The target was the PTS EIIA type-4 domain of DhaM, the phosphoryl donor subunit of the PEP-dependent dihydroxyacetone kinase from Klebsiella michiganensis.

Target sequence: MVNLVIVSHSARLGEGVGELARQMLMNDGCKLAIAAGIDDPASPIGTDPIKVMEAIESVADADHILVMMDIGSALLSAETALDLLDPAIAAKVRLCAAPLVEGTLAATVSAAAGAGIDKVIEDAMNALEAKRVQL

Starting minibinder sequence: SREIRRRIRELEAKKRRLERLIRKAFRYYNALERELWEAQREAARSGNTREDRELIRAIEAEMENVYNIIQVPRARVREVMREIRELEEMLQ

Backbone model:
Amino acid sequence: MVNLVIVSHSARLGEGVGELARQMLMNDGCKLAIAAGIDDPASPIGTDPIKVMEAIESVADADHILVMMDIGSALLSAETALDLLDPAIAAKVRLCAAPLVEGTLAATVSAAAGAGIDKVIEDAMNALEAKRVQL
Amino acid sequence: SREIRRRIRELEAKKRRLERLIRKAFRYYNALERELWEAQREAARSGNTREDRELIRAIEAEMENVYNIIQVPRARVREVMREIRELEEMLQ
Repeated sequence: MVNLVIVSHSARLGEGVGELARQMLMNDGCKLAIAAGIDDPASPIGTDPIKVMEAIESVADADHILVMMDIGSALLSAETALDLLDPAIAAKVRLCAAPLVEGTLAATVSAAAGAGIDKVIEDAMNALEAKRVQL
Repeated sequence: SREIRRRIRELEAKKRRLERLIRKAFRYYNALERELWEAQREAARSGNTREDRELIRAIEAEMENVYNIIQVPRARVREVMREIRELEEMLQ
């Protein structure tokens, strides 16, 4: 069982990607959590490693947790969150370099179908190629 | 004892992972500094338009995000080093 976490600089982007991904969940095949934006009205754009840690913890009842990220400091926040997590949970986490939207959608379909972590990552990474060959 | 030495090795590995993360974060921060400098040069050439100011603010915001994120593993390295010293004293 693979659960997913969406990390984004923008709360609105994270929720939008989550909405699209949840449309693909026909059953309880995987869980999805969102860690997006900063809780600061004056500066709401960015990522927070504490929010990432909490999102991972909320879906840690799985064999693996796959983290999808937008850009830049999202990766740094996710790596920092791994340091903060209980080692047993951190050992189940994989960070994915696939594009946020296409990768999350492909990963969701794959995870919901019961695929193992390596297949889910492969499908997420291949999401760009599927679009490329249609051009 | 053997258990204490094992714990020290675990902490040293943790310290190395944190140091790599910090170096990665500094590399990204330095890249953002270069982009900021380029955006400021363009703004000076083009008259500091609203678009110029918005780009500069966006780069500065990401630099601030990176700076704040870095503080977490930096604090963790200090904690790990303290713990290693305490354990090493127990071996004397």

All structures and binding outcomes described here were predicted by computation, and none was measured.

The first trial swapped K to L at binder position 14 and A to S at position 61. K14 had formed a salt bridge with target D83, while A61 had no stable contact. Predicted binding was about level with the starting design, which remained the working design. L14 only grazed target D83 and S61 found no partner, suggesting that the bridge was dispensable or its loss was offset.

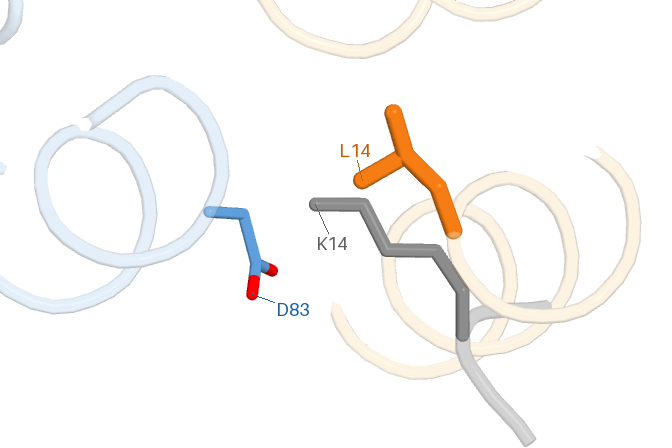
K to L at position 14 beside target D83, with the old side chain gray, the new one orange and the target blue. Only one of the repeated predictions is pictured each time, with dashes for its possible hydrogen bonds; only those that persist from model to model count as bonds in the text.

The second trial swapped E to R at position 64, previously without a partner, and N to S at position 65, which had hydrogen-bonded to the backbone of target I45. The prediction was a probable impairment, and the pair was dropped. R64 brushed target S43, and S65 bonded to target S73 instead. Losing the backbone bond may have mattered, although neither swap was isolated.

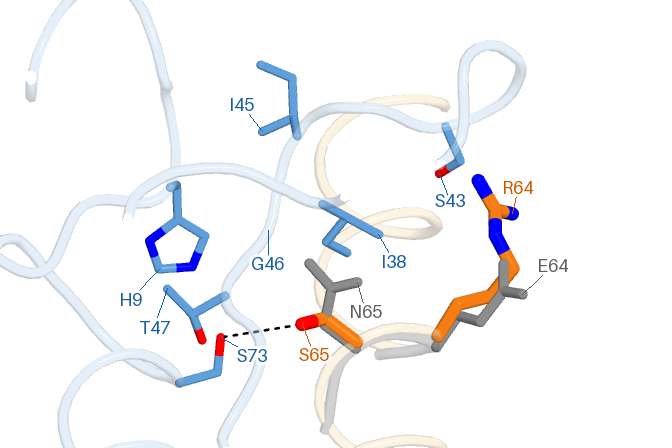
E to R at position 64 and N to S at position 65, near target S43, I45 and S73.

The third trial swapped E to R at position 89, away from the interface. This binder slightly outperformed the working design in prediction and replaced it. R89 also made no contact, although binder L21 now rested against target T80. The contacts offered no direct explanation.

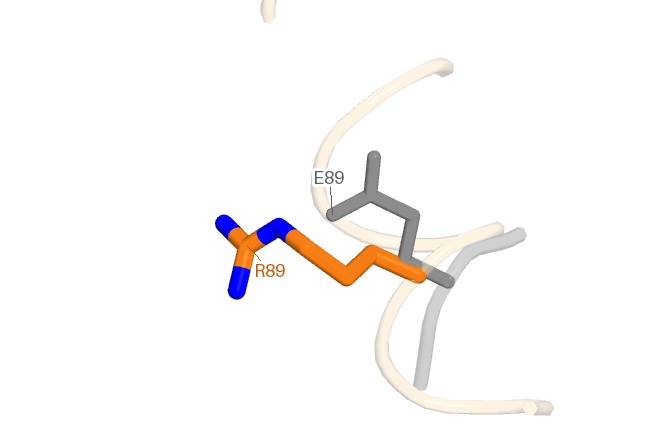
E to R at position 89, with no target residue close enough to draw.

The fourth trial swapped K to H at position 24 and I to N at position 69. K24 had lain against target L76 and paired with E79, while I69 had nestled among target P49, S73, L76 and S77. The variant was predicted to bind far less strongly and was discarded. The binder docked differently, with neither new residue engaged. Polar asparagine plausibly suited that largely nonpolar patch poorly, though the lost salt bridge may have contributed.

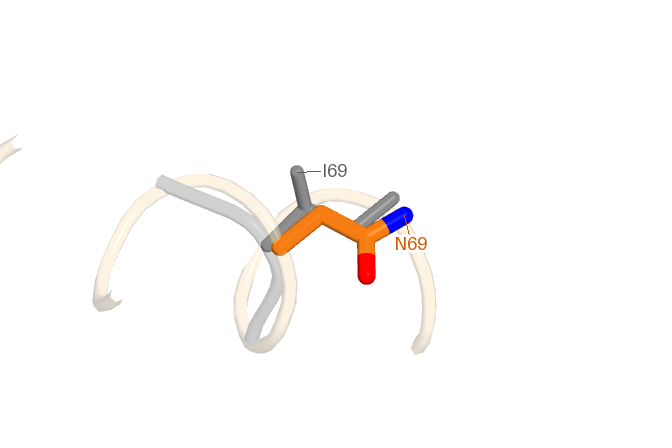
I to N at position 69, with the binders superimposed.

The fifth trial swapped K to R at position 14, the partner of target D83, and I to H at position 69, in the patch around target P49. The binder was expected to bind less avidly, so neither swap was kept. It again shifted, leaving both new residues without steady contacts. The common factor with the preceding trial was the loss of binder I69.

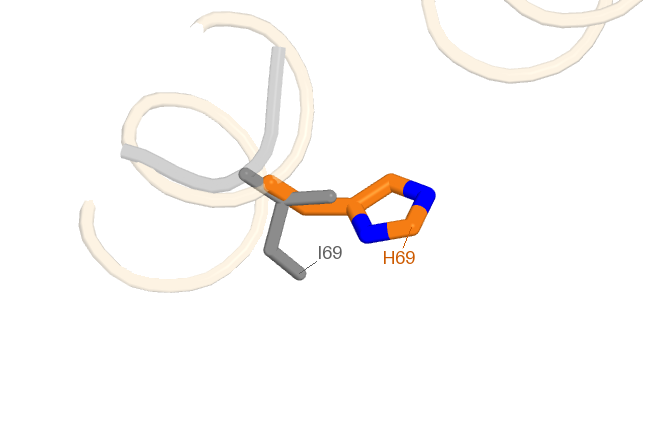
I to H at position 69, with the binders superimposed.

The sixth trial combined A to S at position 61, which by now grazed target S43, with E to R at position 64, still unengaged. Predicted binding rose slightly, and both were carried forward. S61 lightly touched target I45, and R64 target S43, perhaps giving a marginally better fit to this target loop.

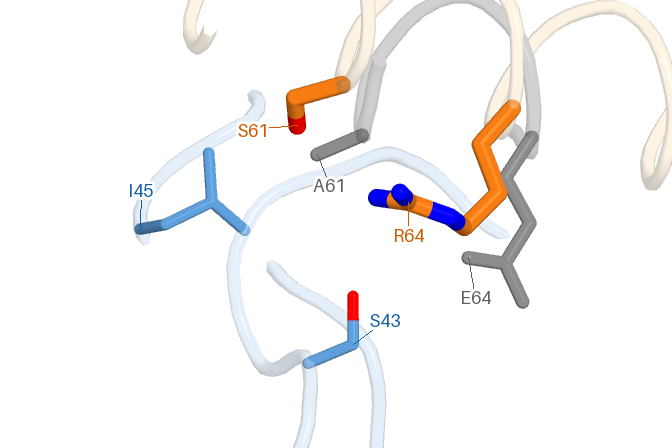
A to S at position 61 and E to R at position 64, near target S43 and I45.

The seventh trial swapped K to L at position 14, still bridged to target D83, and P to A at position 73, which had skimmed target T80. Modelling indicated a probable improvement, and both were retained. L14 lay against target D83, whose salt bridge now came from binder R17 rather than R76. Binder S61 and R64 gained hydrogen bonds to the target's I45 backbone and S43, respectively. A73 still only skimmed the target, so removing a helix-distorting proline may have seated the second helix better, though this was not tested alone.

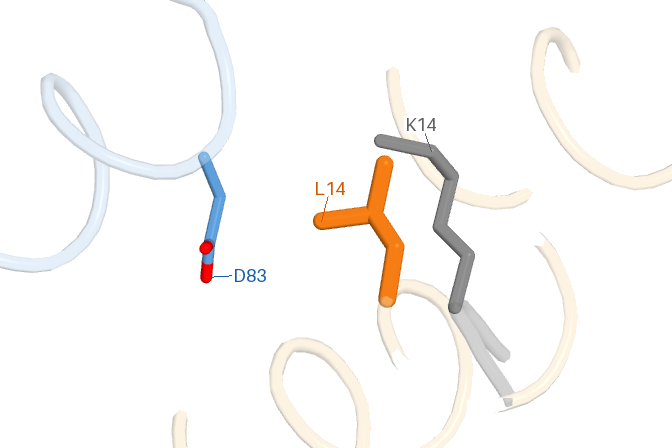
K to L at position 14, beside target D83.

The eighth trial swapped Q to E at position 40, N to S at position 65 and R to K at position 76. Q40 had been unengaged, while N65 and R76 had bonded to the backbones of target I45 and D83 and touched target G46 and L84, respectively. The resulting binder outperformed the working design in prediction and succeeded it. S65 bonded to the backbone of target T47, K76 stayed against target L84, and E40 remained free. Since S65 had earlier accompanied a decline, its value may have depended on context, or the other swaps supplied the gain.

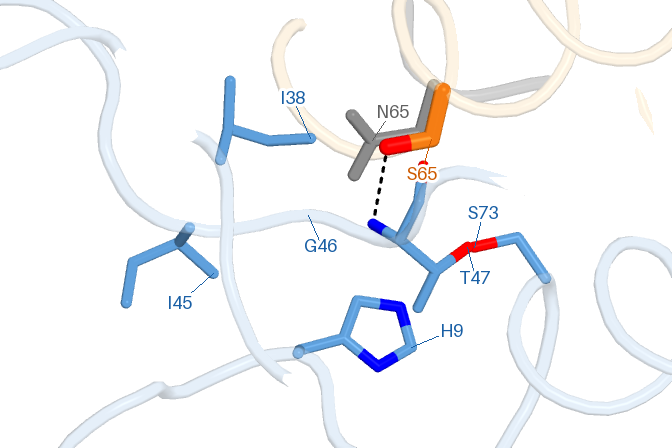
N to S at position 65, near target I45, G46 and T47.

The ninth trial swapped Y to E at position 28, S to N at position 65 and K to R at position 76. Y28 had covered target G72 and L76, S65 had bonded to target T47, and K76 had touched target L84. The variant was predicted to bind less strongly and was set aside. N65 and R76 added hydrogen bonds, but E28 reached only target L76, and binder E62 and R64 lost contacts. Replacing an aromatic ring with a charge may have outweighed the added bonds.

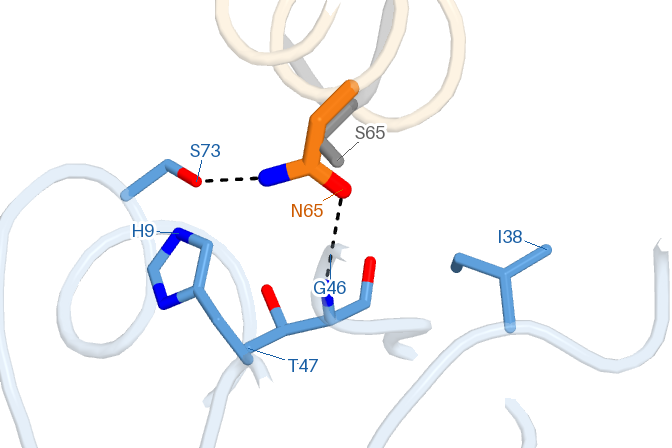
S to N at position 65, near target G46, T47 and S73.

The tenth trial swapped R to N at position 17, L to R at position 21 and V to M at position 72. R17 had paired with target D83, L21 had touched target E79 and T80, and V72 target P49 and L84. The binder was expected to bind far less avidly and was not kept. N17 hydrogen-bonded to target D83, R21 formed a salt bridge with it, and M72 additionally reached target I50, but binder A25 left target L76. The longer side chains at positions 21 and 72 may have disturbed a close fit.

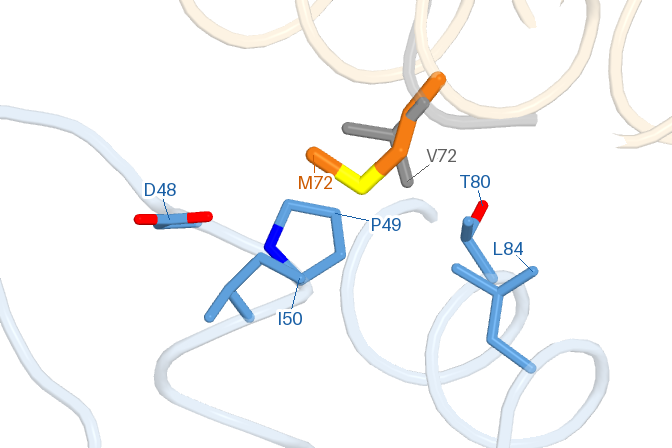
V to M at position 72, near target P49, I50 and L84.

The eleventh trial swapped F to V at position 26 and A to E at position 31, both outside the interface. Computed binding was essentially flat, and the working design stood. Neither new residue engaged the target, which probably explained the tolerance.

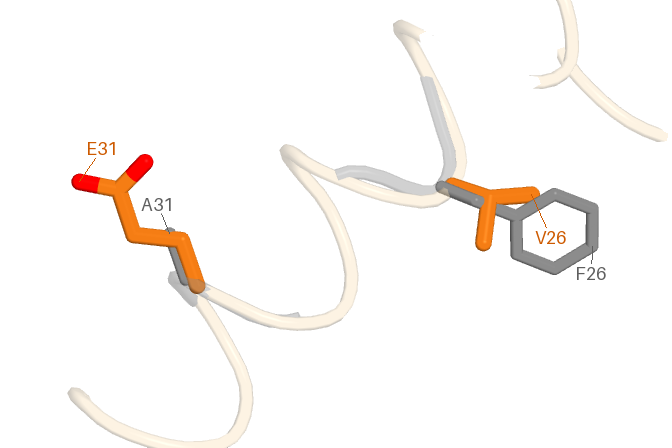
F to V at position 26 and A to E at position 31.

The twelfth trial swapped R to G at position 17, Y to N at position 28 and K to M at position 76. R17 had paired with target D83, Y28 had covered target G72 and L76, and K76 had met target L84. Modelling indicated a large impairment, and all were dropped. The binder repositioned, with none of the new residues engaged. The lost bridge, the lost ring and glycine's poor helix propensity could each have contributed.

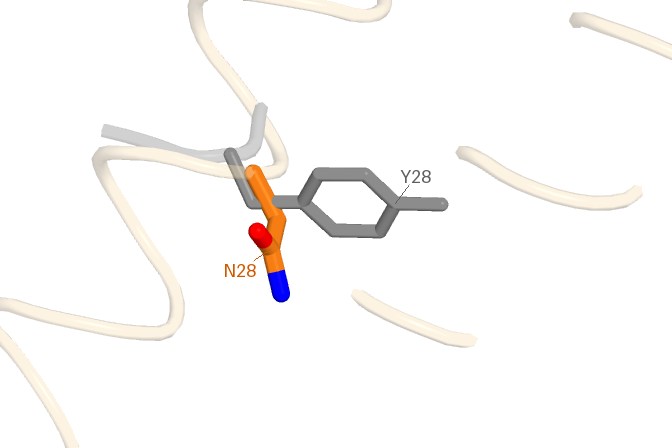
Y to N at position 28, with the binders superimposed.

The thirteenth trial swapped N to F at position 68, which had brushed target D48 and P49. This binder underperformed the working design in prediction and was discarded. F68 settled against target P49, so added contact did not explain the decline; possibly the ring was a poor neighbour for the target's charged D48.

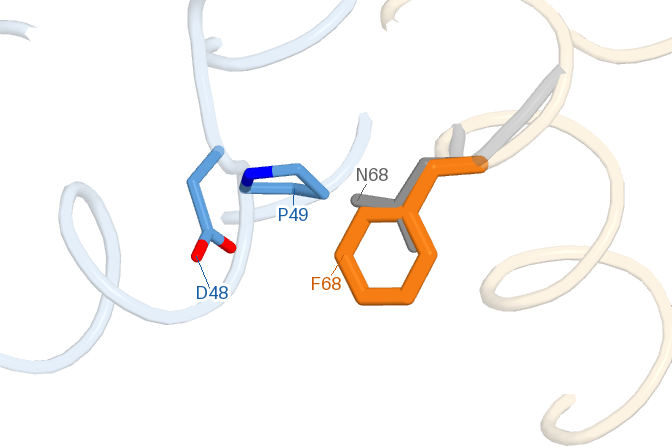
N to F at position 68, beside target D48 and P49.

The fourteenth trial swapped Y to W at position 28, over target G72 and L76, and S to M at position 61, bonded to the target's I45 backbone. The variant was predicted to bind far less strongly and was rejected. W28 retained only target G72, M61 touched target I45 without the hydrogen bond, and binder A25 and E62 lost contacts. Despite new bonds elsewhere, the added bulk may have unseated the helices.

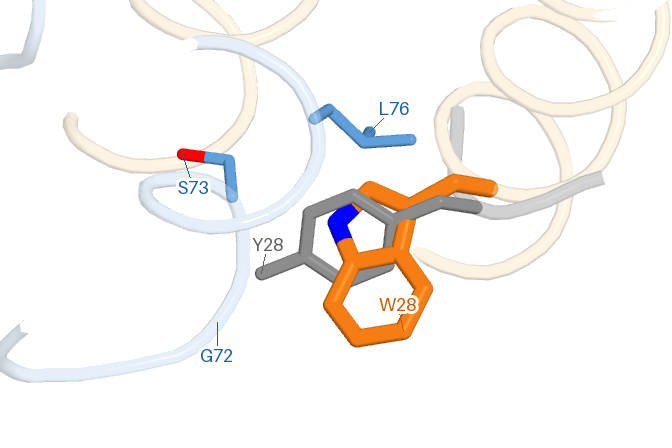
Y to W at position 28, near target G72, S73 and L76.

The fifteenth trial swapped S to D at position 1, which had no contact, and N to R at position 68, lightly touching target D48 and P49. The binder was expected to bind much as before, leaving the working design unchanged. D1 stayed free, while R68 formed a salt bridge with target D48. Any benefit may have been offset as binder A25 parted from target L76.

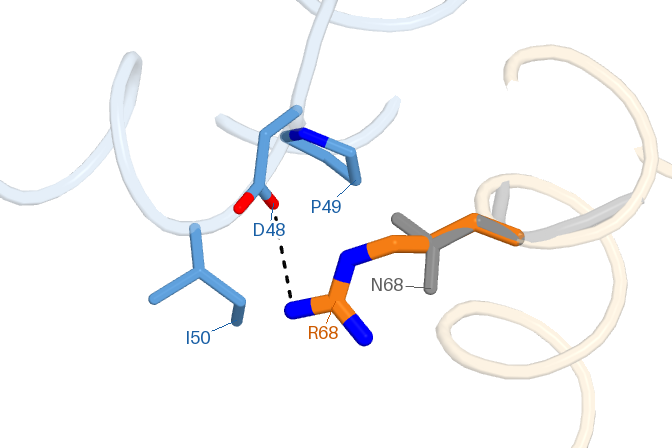
N to R at position 68, near target D48, P49 and I50.

The sixteenth trial swapped E to N at position 62, S to H at position 65 and V to M at position 72. E62 had hydrogen-bonded to target H9 and S73, S65 to the target's T47 backbone, and V72 had touched target P49 and L84. Predicted binding fell sharply, and none was kept. The binder could not be placed reliably, so new contacts were unknown. Loss of the E62 network was one plausible cause, and crowding another.

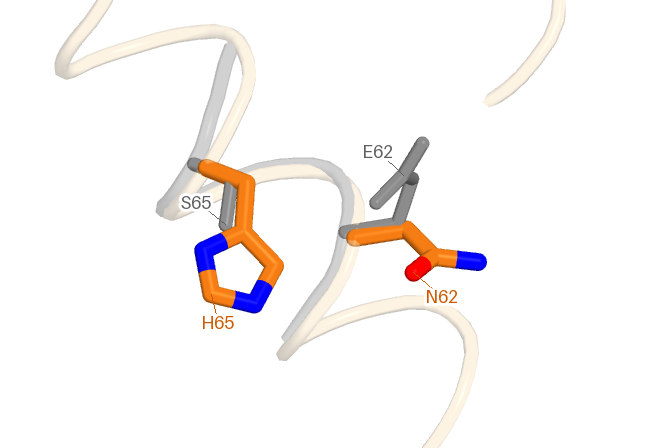
E to N at position 62 and S to H at position 65, with the binders superimposed.

The seventeenth trial swapped S to Y at position 61, bonded to the target's I45 backbone, and I to Q at position 69, seated among target P49, S73, L76 and S77. The prediction was a severe impairment, and both were dropped. The binder docked differently, with neither new residue engaged. This again suggested a need for nonpolar packing at position 69, although the bulky tyrosine may also have interfered.

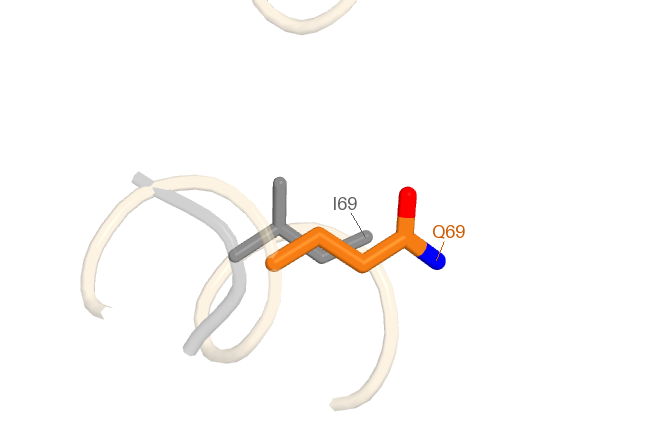
I to Q at position 69, with the binders superimposed.

The best design overall came from the eighth trial and was predicted to bind far better than the start, with a confidently modelled interface. It carried L14, E40, S61, R64, S65, A73, K76 and R89.

Final sequence: SREIRRRIRELEALKRRLERLIRKAFRYYNALERELWEAEREAARSGNTREDRELIRAIESEMRSVYNIIQVARAKVREVMREIRELERMLQ

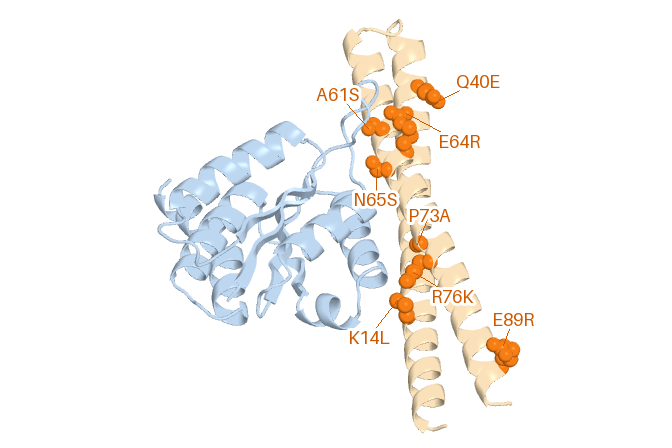
The final complex, with the target pale blue, the binder pale orange and side chains differing from the start as orange spheres.

Overall, the predictions favored a compact nonpolar centre: binder I69 among target P49, S73, L76 and S77, flanked by V72 on target P49 and L84, L21 on target E79 and T80, A25 on target L76, and Y28 on target G72 and L76. Along the target's loops they favored hydrogen bonding, from binder E62 to target H9 and S73, from small serines at positions 61 and 65 to the backbone, and from R64 to target S43. Basic binder residues R17 and K24 matched target D83 and E79, and alanine in place of proline at position 73 accompanied a gain. The predictions disfavored designs with polar replacements for I69, substitutions of Y28 or E62, bulk at positions 61 or 72, or phenylalanine at position 68. Of these liabilities, only the phenylalanine was tested alone, so the others remained inferences from combined swaps.